The target is a plasmid stabilization protein from Actinomycetes: MTYTVRVTSAARRQIRKLPRDGQERVLAVLSLLADEPRPPASKKLTGRSAWRVRTGNWRVIYEIHDDELLIMVIAAGNRRDVYRG

Starting antibody Fv: VH: EVQLVQSGAEVKKPGESLKISCKGSGYSFIFSSIGWVRQMPGKGLEWMGIIQPLNSNTRYSPSFQGQVTISADKSITTAYLQWSSLKASDTAMYYCARSDNLFIPNFPHWGQGTLVTVSS VL: DIVMTQTPLSSPVTLGQPASISCRSSQSSPYSNKEMLVYWLQQRPGQPPRLLIYENSNRASGVPDRFSGSGAGTDFTLKISRVEAEDVGVYYCMQDEKDPLTFGGGTKVEIK

Predicted starting complex, target first:
Amino acid sequence: MTYTVRVTSAARRQIRKLPRDGQERVLAVLSLLADEPRPPASKKLTGRSAWRVRTGNWRVIYEIHDDELLIMVIAAGNRRDVYRG
Amino acid sequence: EVQLVQSGAEVKKPGESLKISCKGSGYSFIFSSIGWVRQMPGKGLEWMGIIQPLNSNTRYSPSFQGQVTISADKSITTAYLQWSSLKASDTAMYYCARSDNLFIPNFPHWGQGTLVTVSS
Amino acid sequence: DIVMTQTPLSSPVTLGQPASISCRSSQSSPYSNKEMLVYWLQQRPGQPPRLLIYENSNRASGVPDRFSGSGAGTDFTLKISRVEAEDVGVYYCMQDEKDPLTFGGGTKVEIK
Repeated sequence: MTYTVRVTSAARRQIRKLPRDGQERVLAVLSLLADEPRPPASKKLTGRSAWRVRTGNWRVIYEIHDDELLIMVIAAGNRRDVYRG
Repeated sequence: EVQLVQSGAEVKKPGESLKISCKGSGYSFIFSSIGWVRQMPGKGLEWMGIIQPLNSNTRYSPSFQGQVTISADKSITTAYLQWSSLKASDTAMYYCARSDNLFIPNFPHWGQGTLVTVSS
Repeated sequence: DIVMTQTPLSSPVTLGQPASISCRSSQSSPYSNKEMLVYWLQQRPGQPPRLLIYENSNRASGVPDRFSGSGAGTDFTLKISRVEAEDVGVYYCMQDEKDPLTFGGGTKVEIK
């Protein structure tokens, strides 16, 4: 069962700012989410209808709407940004 | 530089099959999507569908679902649009267009078009 | 399907004067905080479409700053501040909110 992946305007801007290899890793994980919205590398965020998945140095935050077969990507970035800043 | 080069014009009869191509260069083929757009003579633009070469996922406009097949060959960075049985109403210009990435359909690059003429 | 309605159908313009093209969507966005994302394409005579504006207001690479996009909700506008001879062609809006992706009917800009 394949989910539709949509990307918010904020997340589109965040993806565009990543280096090329980061963009490619994020896009690859999004394609996997379409077929498995809750992979082992994912974690539900406390108090939200949002999930986090990691790929290398990158993380993606997304919502799962099972009734619409929809994944809404809301953020993407370096998973160590908070540590550095 | 990003280029999309489409196969040449076609003159066909109703009932014949056809496969037209769109070869991309100058970018990462598997991390972009390729969409197909029809423009009937004197008319506007119609989105036919899109393929994500990374995973071969394909989405079609309902108007074209079951009417055409969209595919890609990653080894030669080429996308295809094909009909099993052409109709006279398939006479049109067909464009391929590349997205920036798999999921954001902003189509910064377009092929030159392939004119398909289907007549008795 | 989301219907994109363009006006005017034809826009004859004197060289150096502004042009304004409207696009209205039949629906607002249910997903992106009510922000529908609209794209503007130019098709010069005998040429393929060319992306001018993405996501409402961002100029694509190589597009002159005389082109600007604006809008919110269901109403979107493409402006050409000073029309040049090379701007002759048909302009289309497009939405990416919902499949199928849909285009407006086009607005022909021509020099009078």

All structures and effects on binding were computed, and none was tested experimentally.

## Step 1: H:Phe31 and L:Leu37

Isoleucine in place of H:Phe31 and glutamine in place of L:Leu37 left a far weaker predicted binder (H: and L: mark the antibody's heavy and light chains, each numbered sequentially). The phenylalanine, in CDR-H1, had rested against target Glu24 and Leu27, and the leucine, in CDR-L1, against target Ser9 and Arg12. The variant could not be placed reliably, and neither mutation could be blamed alone.

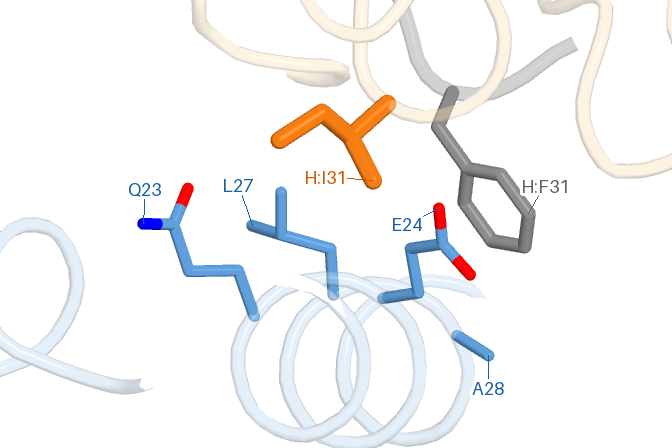
Isoleucine in place of H:Phe31 near target Glu24 and Leu27, with the old side chain gray, the new one orange and target residues blue. In every panel, a dashed line is a polar contact in that particular model; the description keeps to bonds found in a majority of the models.

## Step 2: H:Phe31

With serine in place of H:Phe31, predicted binding went down from the starting level. No dependable pose emerged, but a small polar side chain probably could not cover target Glu24 and Leu27 as the ring had.

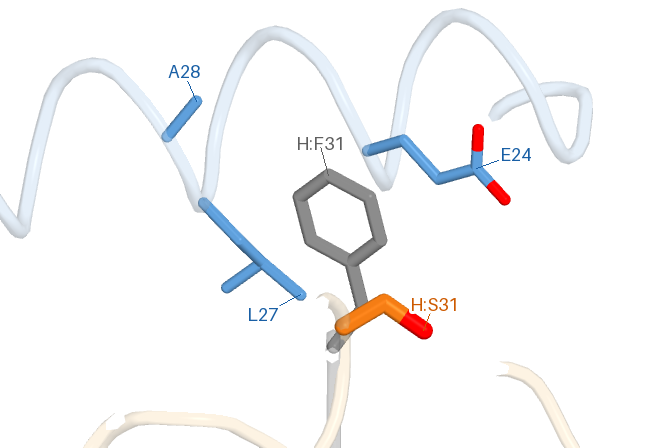
Serine in place of H:Phe31, with target Glu24, Leu27 and Ala28.

## Step 3: L:Asp99

Modeled binding with asparagine in place of L:Asp99 was far worse than that of the start. This CDR-L3 aspartate had formed a salt bridge with target Arg6, and the variant's placement was uncertain. Asparagine has nearly the same shape, which pointed to the charge as the important feature.

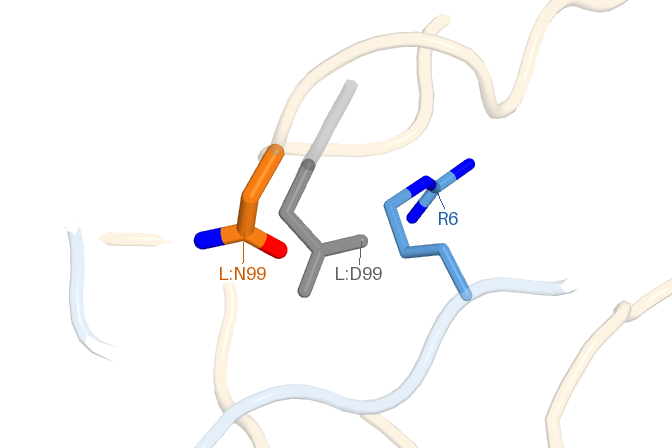
Asparagine in place of L:Asp99, with target Arg6.

## Step 4: H:Ser28

Putting asparagine in place of H:Ser28 left the predicted grip about the same. The CDR-H1 serine had only grazed target Glu24, whereas the longer amide hydrogen-bonded to it, perhaps gaining little over bonds to water. The start remained the best design so far.

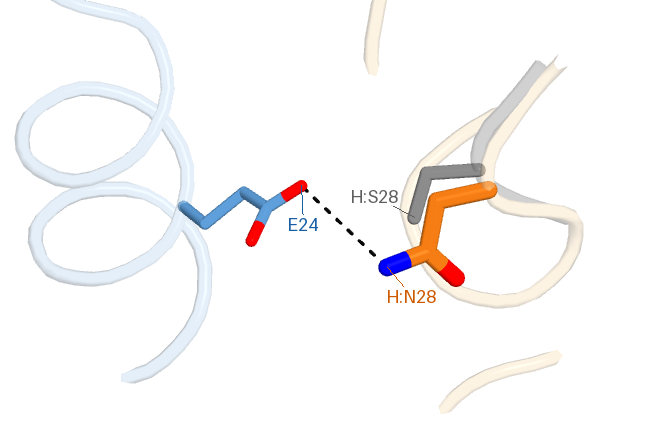
Asparagine in place of H:Ser28, with target Glu24.

## Step 5: L:Glu55

The computed effect of glutamine in place of L:Glu55 was strongly negative. From CDR-L2, the glutamate had made salt bridges with target Arg12 and Arg16. The variant gave no trustworthy complex, plausibly because a neutral amide could not balance those neighboring positive charges.

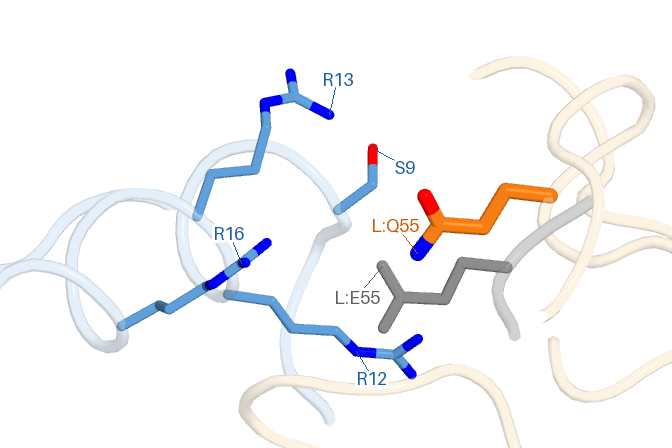
Glutamine in place of L:Glu55, with target Ser9, Arg12, Arg13 and Arg16.

## Step 6: H:Asp100

Glutamate went in place of H:Asp100, and the predicted outcome was a large improvement. The CDR-H3 aspartate had made no consistent target contact, while glutamate lay against target Arg16 and formed a salt bridge with it. The extra methylene apparently brought the same charge within reach. Although H:Leu54 lost its packing against target Ala28, this became the best design so far.

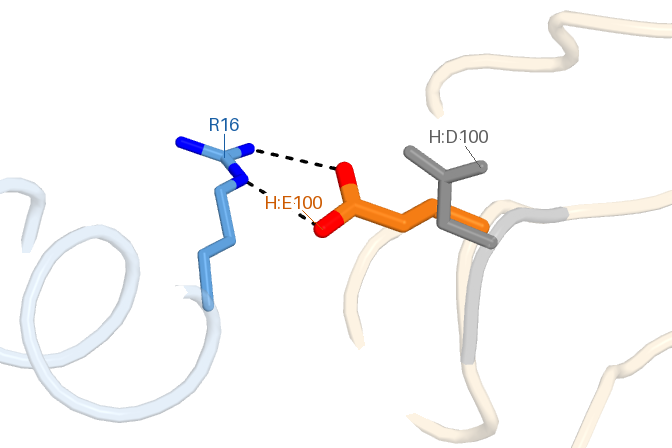
Glutamate in place of H:Asp100, with target Arg16.

## Step 7: H:Ser28

Asparagine in place of H:Ser28, now alongside H:Glu100, left a predicted binder about as good as the best design so far. A glancing contact with target Glu24 again became a hydrogen bond without clear benefit, so serine stayed.

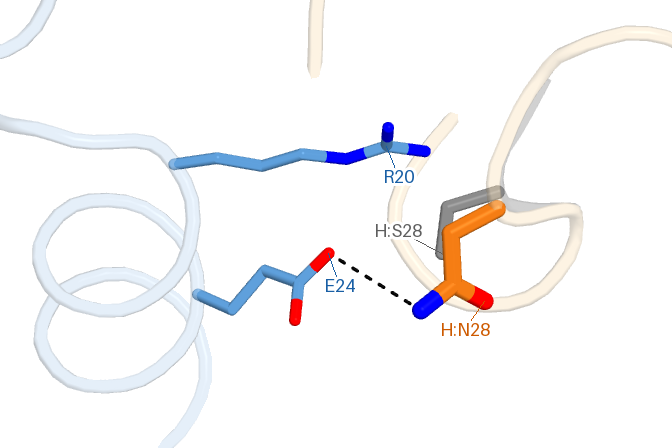
Asparagine in place of H:Ser28, with target Arg20 and Glu24.

## Step 8: L:Lys34

With tyrosine in place of L:Lys34, expected binding stayed roughly level. The CDR-L1 lysine had touched target Met72 while sitting near the like charge of Arg12. Tyrosine packed against target Thr8, Met72 and Ile74 and hydrogen-bonded to Glu63, while L:Glu97 gained a salt bridge with target Arg6. These favorable-looking contacts did not explain the flat result, and the mutation was dropped.

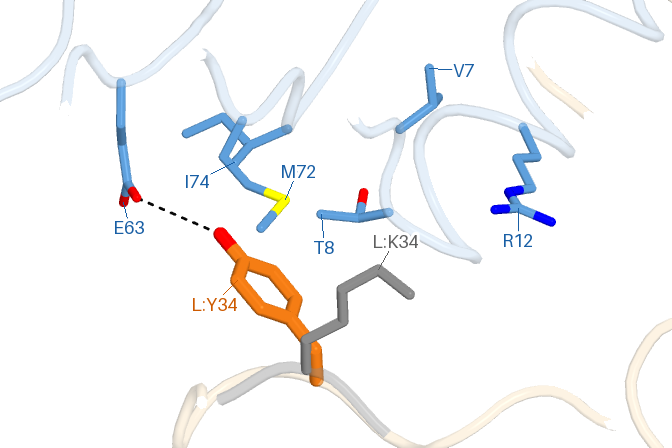
Tyrosine in place of L:Lys34, with target Thr8, Arg12, Glu63, Met72 and Ile74.

## Step 9: H:Ser28 and H:Phe103

With aspartate in place of H:Ser28 and valine in place of H:Phe103, modeled binding was worse than that of the best design so far. Aspartate lost the serine's faint contact with target Glu24. In CDR-H3, valine kept the ring's contacts with target Val5, Leu27 and Leu30, but not Ser31.

Elsewhere, H:Gln52, H:Asn57 and H:Arg59 gained contacts with target Ser31, Asp35 and Thr4, respectively. However, H:Phe31 came away from target Glu24 and Leu27, and H:Glu100 stopped packing against Arg16. The binder may have settled differently, though neither mutation was isolated.

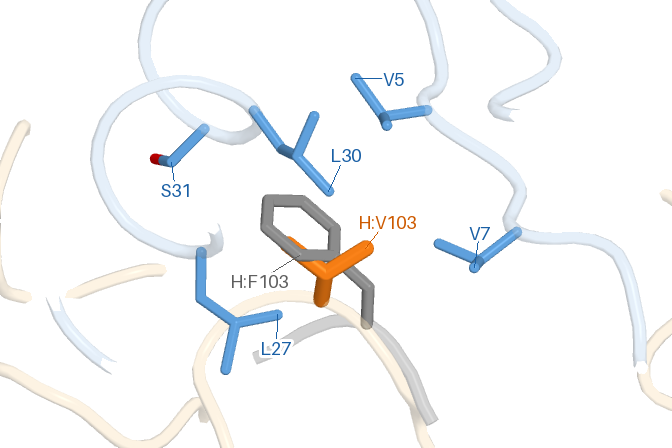
Valine in place of H:Phe103, with target Val5, Leu27, Leu30 and Ser31.

## Step 10: H:Asn101

Introducing tyrosine in place of H:Asn101 left the computed grip essentially unchanged. It preserved this CDR-H3 position's contact with target Leu27 and added packing and a hydrogen bond with Gln23. The additions brought no evident advantage, and tyrosine was not kept.

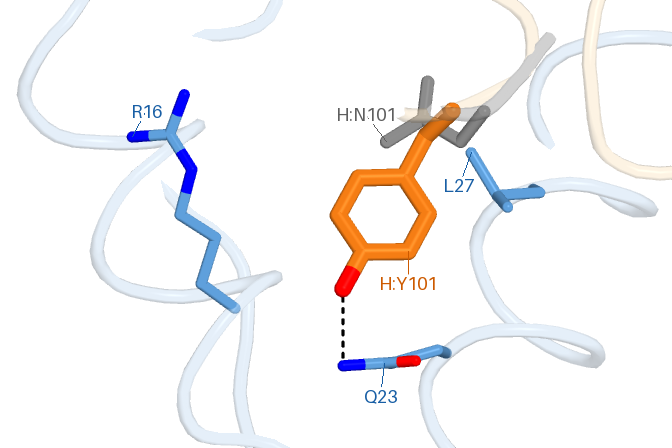
Tyrosine in place of H:Asn101, with target Arg16, Gln23 and Leu27.

## Step 11: L:Glu97

The predicted effect of aspartate in place of L:Glu97 was neutral. Either acid at this CDR-L3 position only brushed target Arg6, so shortening the side chain probably had little to disturb. Glutamate stayed.

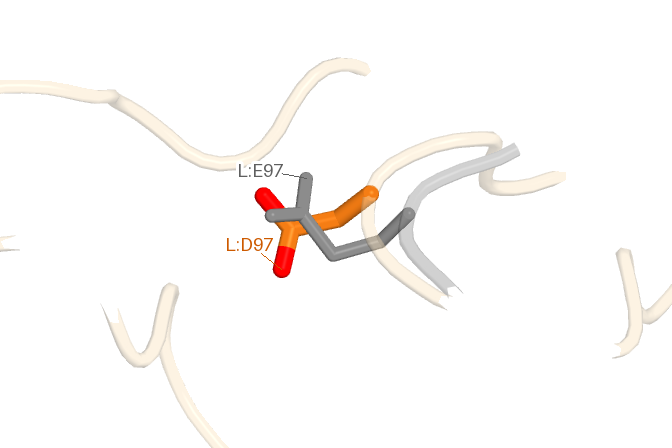
Aspartate in place of L:Glu97, with no target residue near enough to be drawn.

## Step 12: H:Asn101 and L:Leu37

Tryptophan went in place of H:Asn101 and threonine in place of L:Leu37, and predicted binding declined. Tryptophan retained the contact with target Leu27 and reached Ile15 and Arg16, but threonine only skimmed target Ser9 and Arg12, where leucine had packed. H:Glu100 also lost its packing against target Arg16, and L:Glu35 its hydrogen bond to Ser9. Crowding by the indole, thinner light-chain packing or both could have been responsible.

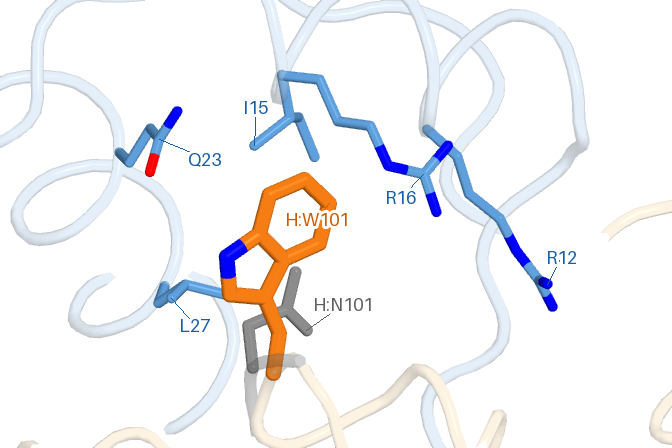
Tryptophan in place of H:Asn101, with target Ile15, Arg16 and Leu27.

## Step 13: H:Leu54 and H:Asn101

Valine in place of both H:Leu54 and H:Asn101 left a far weaker modeled binder. In CDR-H2, marginal contacts with target Ala28 and Ser31 shrank to Ser31 alone, while H:Val101 lost the asparagine's contact with target Leu27. H:Phe103 came off target Ser31, and H:Glu100 lost both its packing and its salt bridge with Arg16. Given step 6, that bridge was a likely part of the cost, although its loss could not be assigned to either valine.

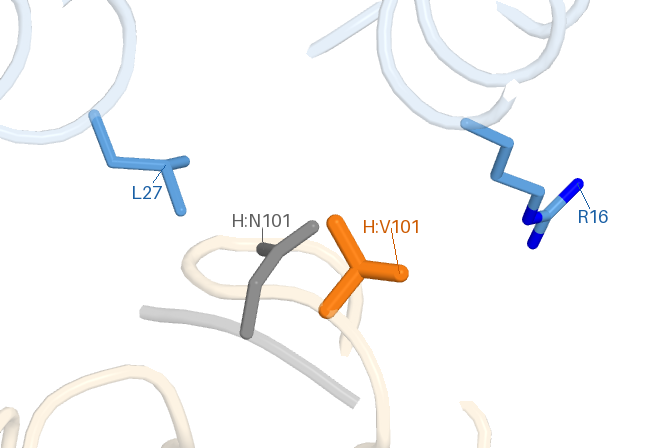
Valine in place of H:Asn101, with target Arg16 and Leu27.

## Step 14: H:Asn101 and L:Glu97

With leucine in place of both H:Asn101 and L:Glu97, predicted binding went up, and both mutations were carried forward. Like their predecessors, H:Leu101 lay against target Leu27 and L:Leu97 scarcely met target Arg6. H:Leu54 regained target Ala28, while H:Phe103 lost its packing against target Leu27, and L:Leu37 against Arg12. A nonpolar partner may have suited Leu27 better than an amide, but the two mutations' contributions were not separated.

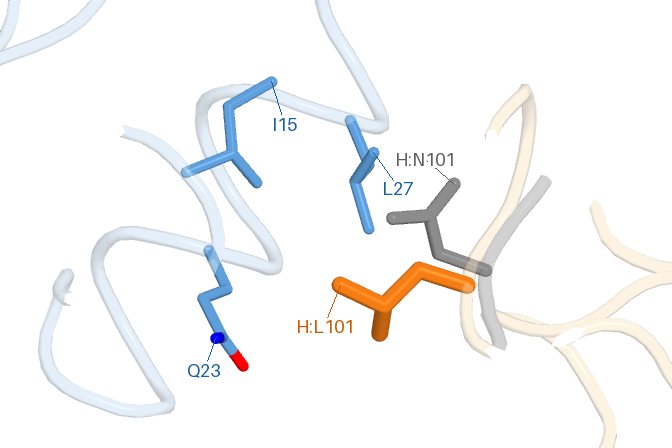
Leucine in place of H:Asn101, with target Ile15, Gln23 and Leu27.

## Step 15: H:Ile104

Computed binding with phenylalanine in place of H:Ile104 was on par with that of the best design so far. The ring extended this CDR-H3 residue's contact from target Arg12 to Ile15 and Arg16 as well. Isoleucine apparently supplied enough packing already, and it was retained.

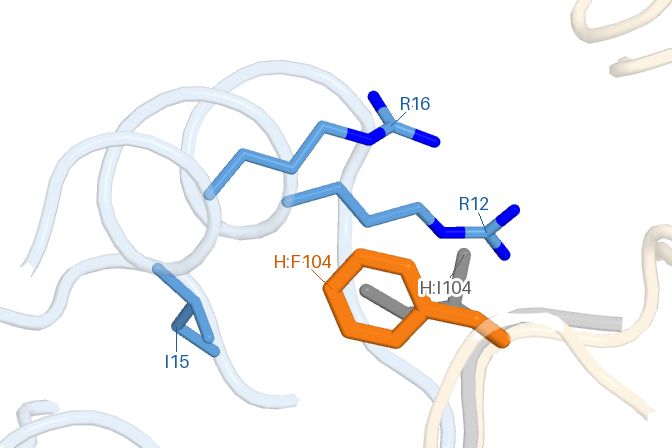
Phenylalanine in place of H:Ile104, with target Arg12, Ile15 and Arg16.

## Step 16: H:Gln52

Putting asparagine in place of H:Gln52 improved the predicted grip, and the mutation was kept. The CDR-H2 glutamine had hardly engaged target Ser31, whereas asparagine hydrogen-bonded to it. The shorter side chain probably held its amide in a better position.

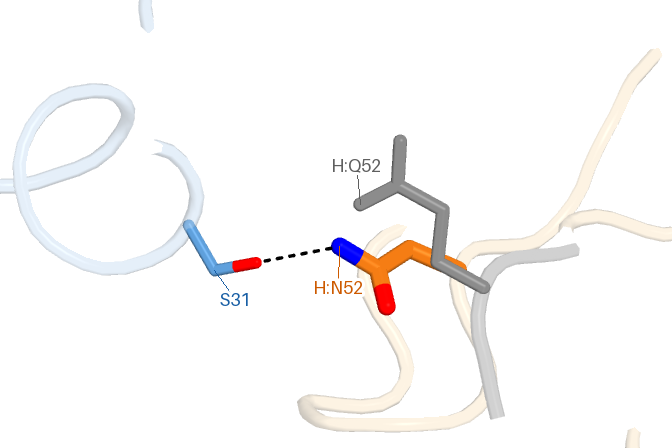
Asparagine in place of H:Gln52, with target Ser31.

## The final design and what the target favors

The best design overall came from step 16: VH: EVQLVQSGAEVKKPGESLKISCKGSGYSFIFSSIGWVRQMPGKGLEWMGIINPLNSNTRYSPSFQGQVTISADKSITTAYLQWSSLKASDTAMYYCARSELLFIPNFPHWGQGTLVTVSS VL: DIVMTQTPLSSPVTLGQPASISCRSSQSSPYSNKEMLVYWLQQRPGQPPRLLIYENSNRASGVPDRFSGSGAGTDFTLKISRVEAEDVGVYYCMQDLKDPLTFGGGTKVEIK

It carried H:Asn52, H:Glu100, H:Leu101 and L:Leu97. Its interface was modeled with confidence, and its predicted binding was far better than that of the start.

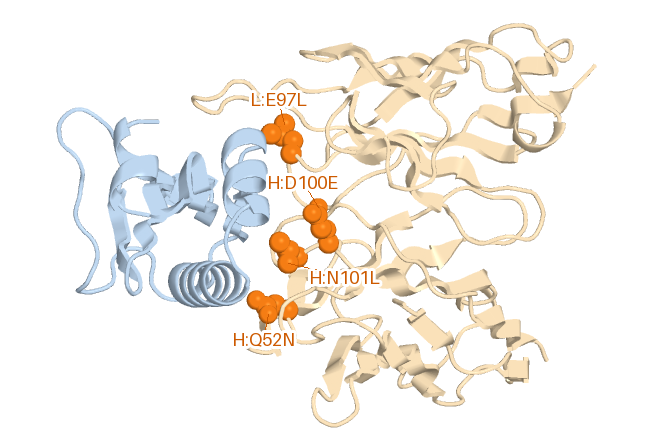
The final complex, with the target pale blue, the binder pale orange and side chains that differ from the start as orange spheres.

Above all, the predictions favored acids that could reach the target's arginines: L:Asp99 for Arg6, L:Glu55 for Arg12 and Arg16, and glutamate over aspartate at H:100 for Arg16. L:Asp96 and L:Tyr39 also engaged target Arg12, and L:Tyr31 met target Glu68, Leu70 and Met72, but these positions were never varied.

Around target Leu27, the favored design offered nonpolar side chains, H:Phe31, H:Leu101 and H:Leu102, with H:Phe103 covering target Val5, Leu30 and Ser31. A short amide at H:52 suited target Ser31. L:Leu97 made a backbone hydrogen bond with target Arg6, and that position did not appear to need an acid.

The predictions argued against neutralizing L:Glu55 or L:Asp99 and against replacing H:Phe31 with a small polar residue. Paired mutations also cast doubt, less directly, on polar residues at L:37, valine at H:103, and valine or tryptophan at H:101. Extra contacts from H:Asn28, L:Tyr34, H:Tyr101 or H:Phe104 brought no clear predicted gain, so added bulk appeared less useful than well-placed charge and a side chain of suitable length.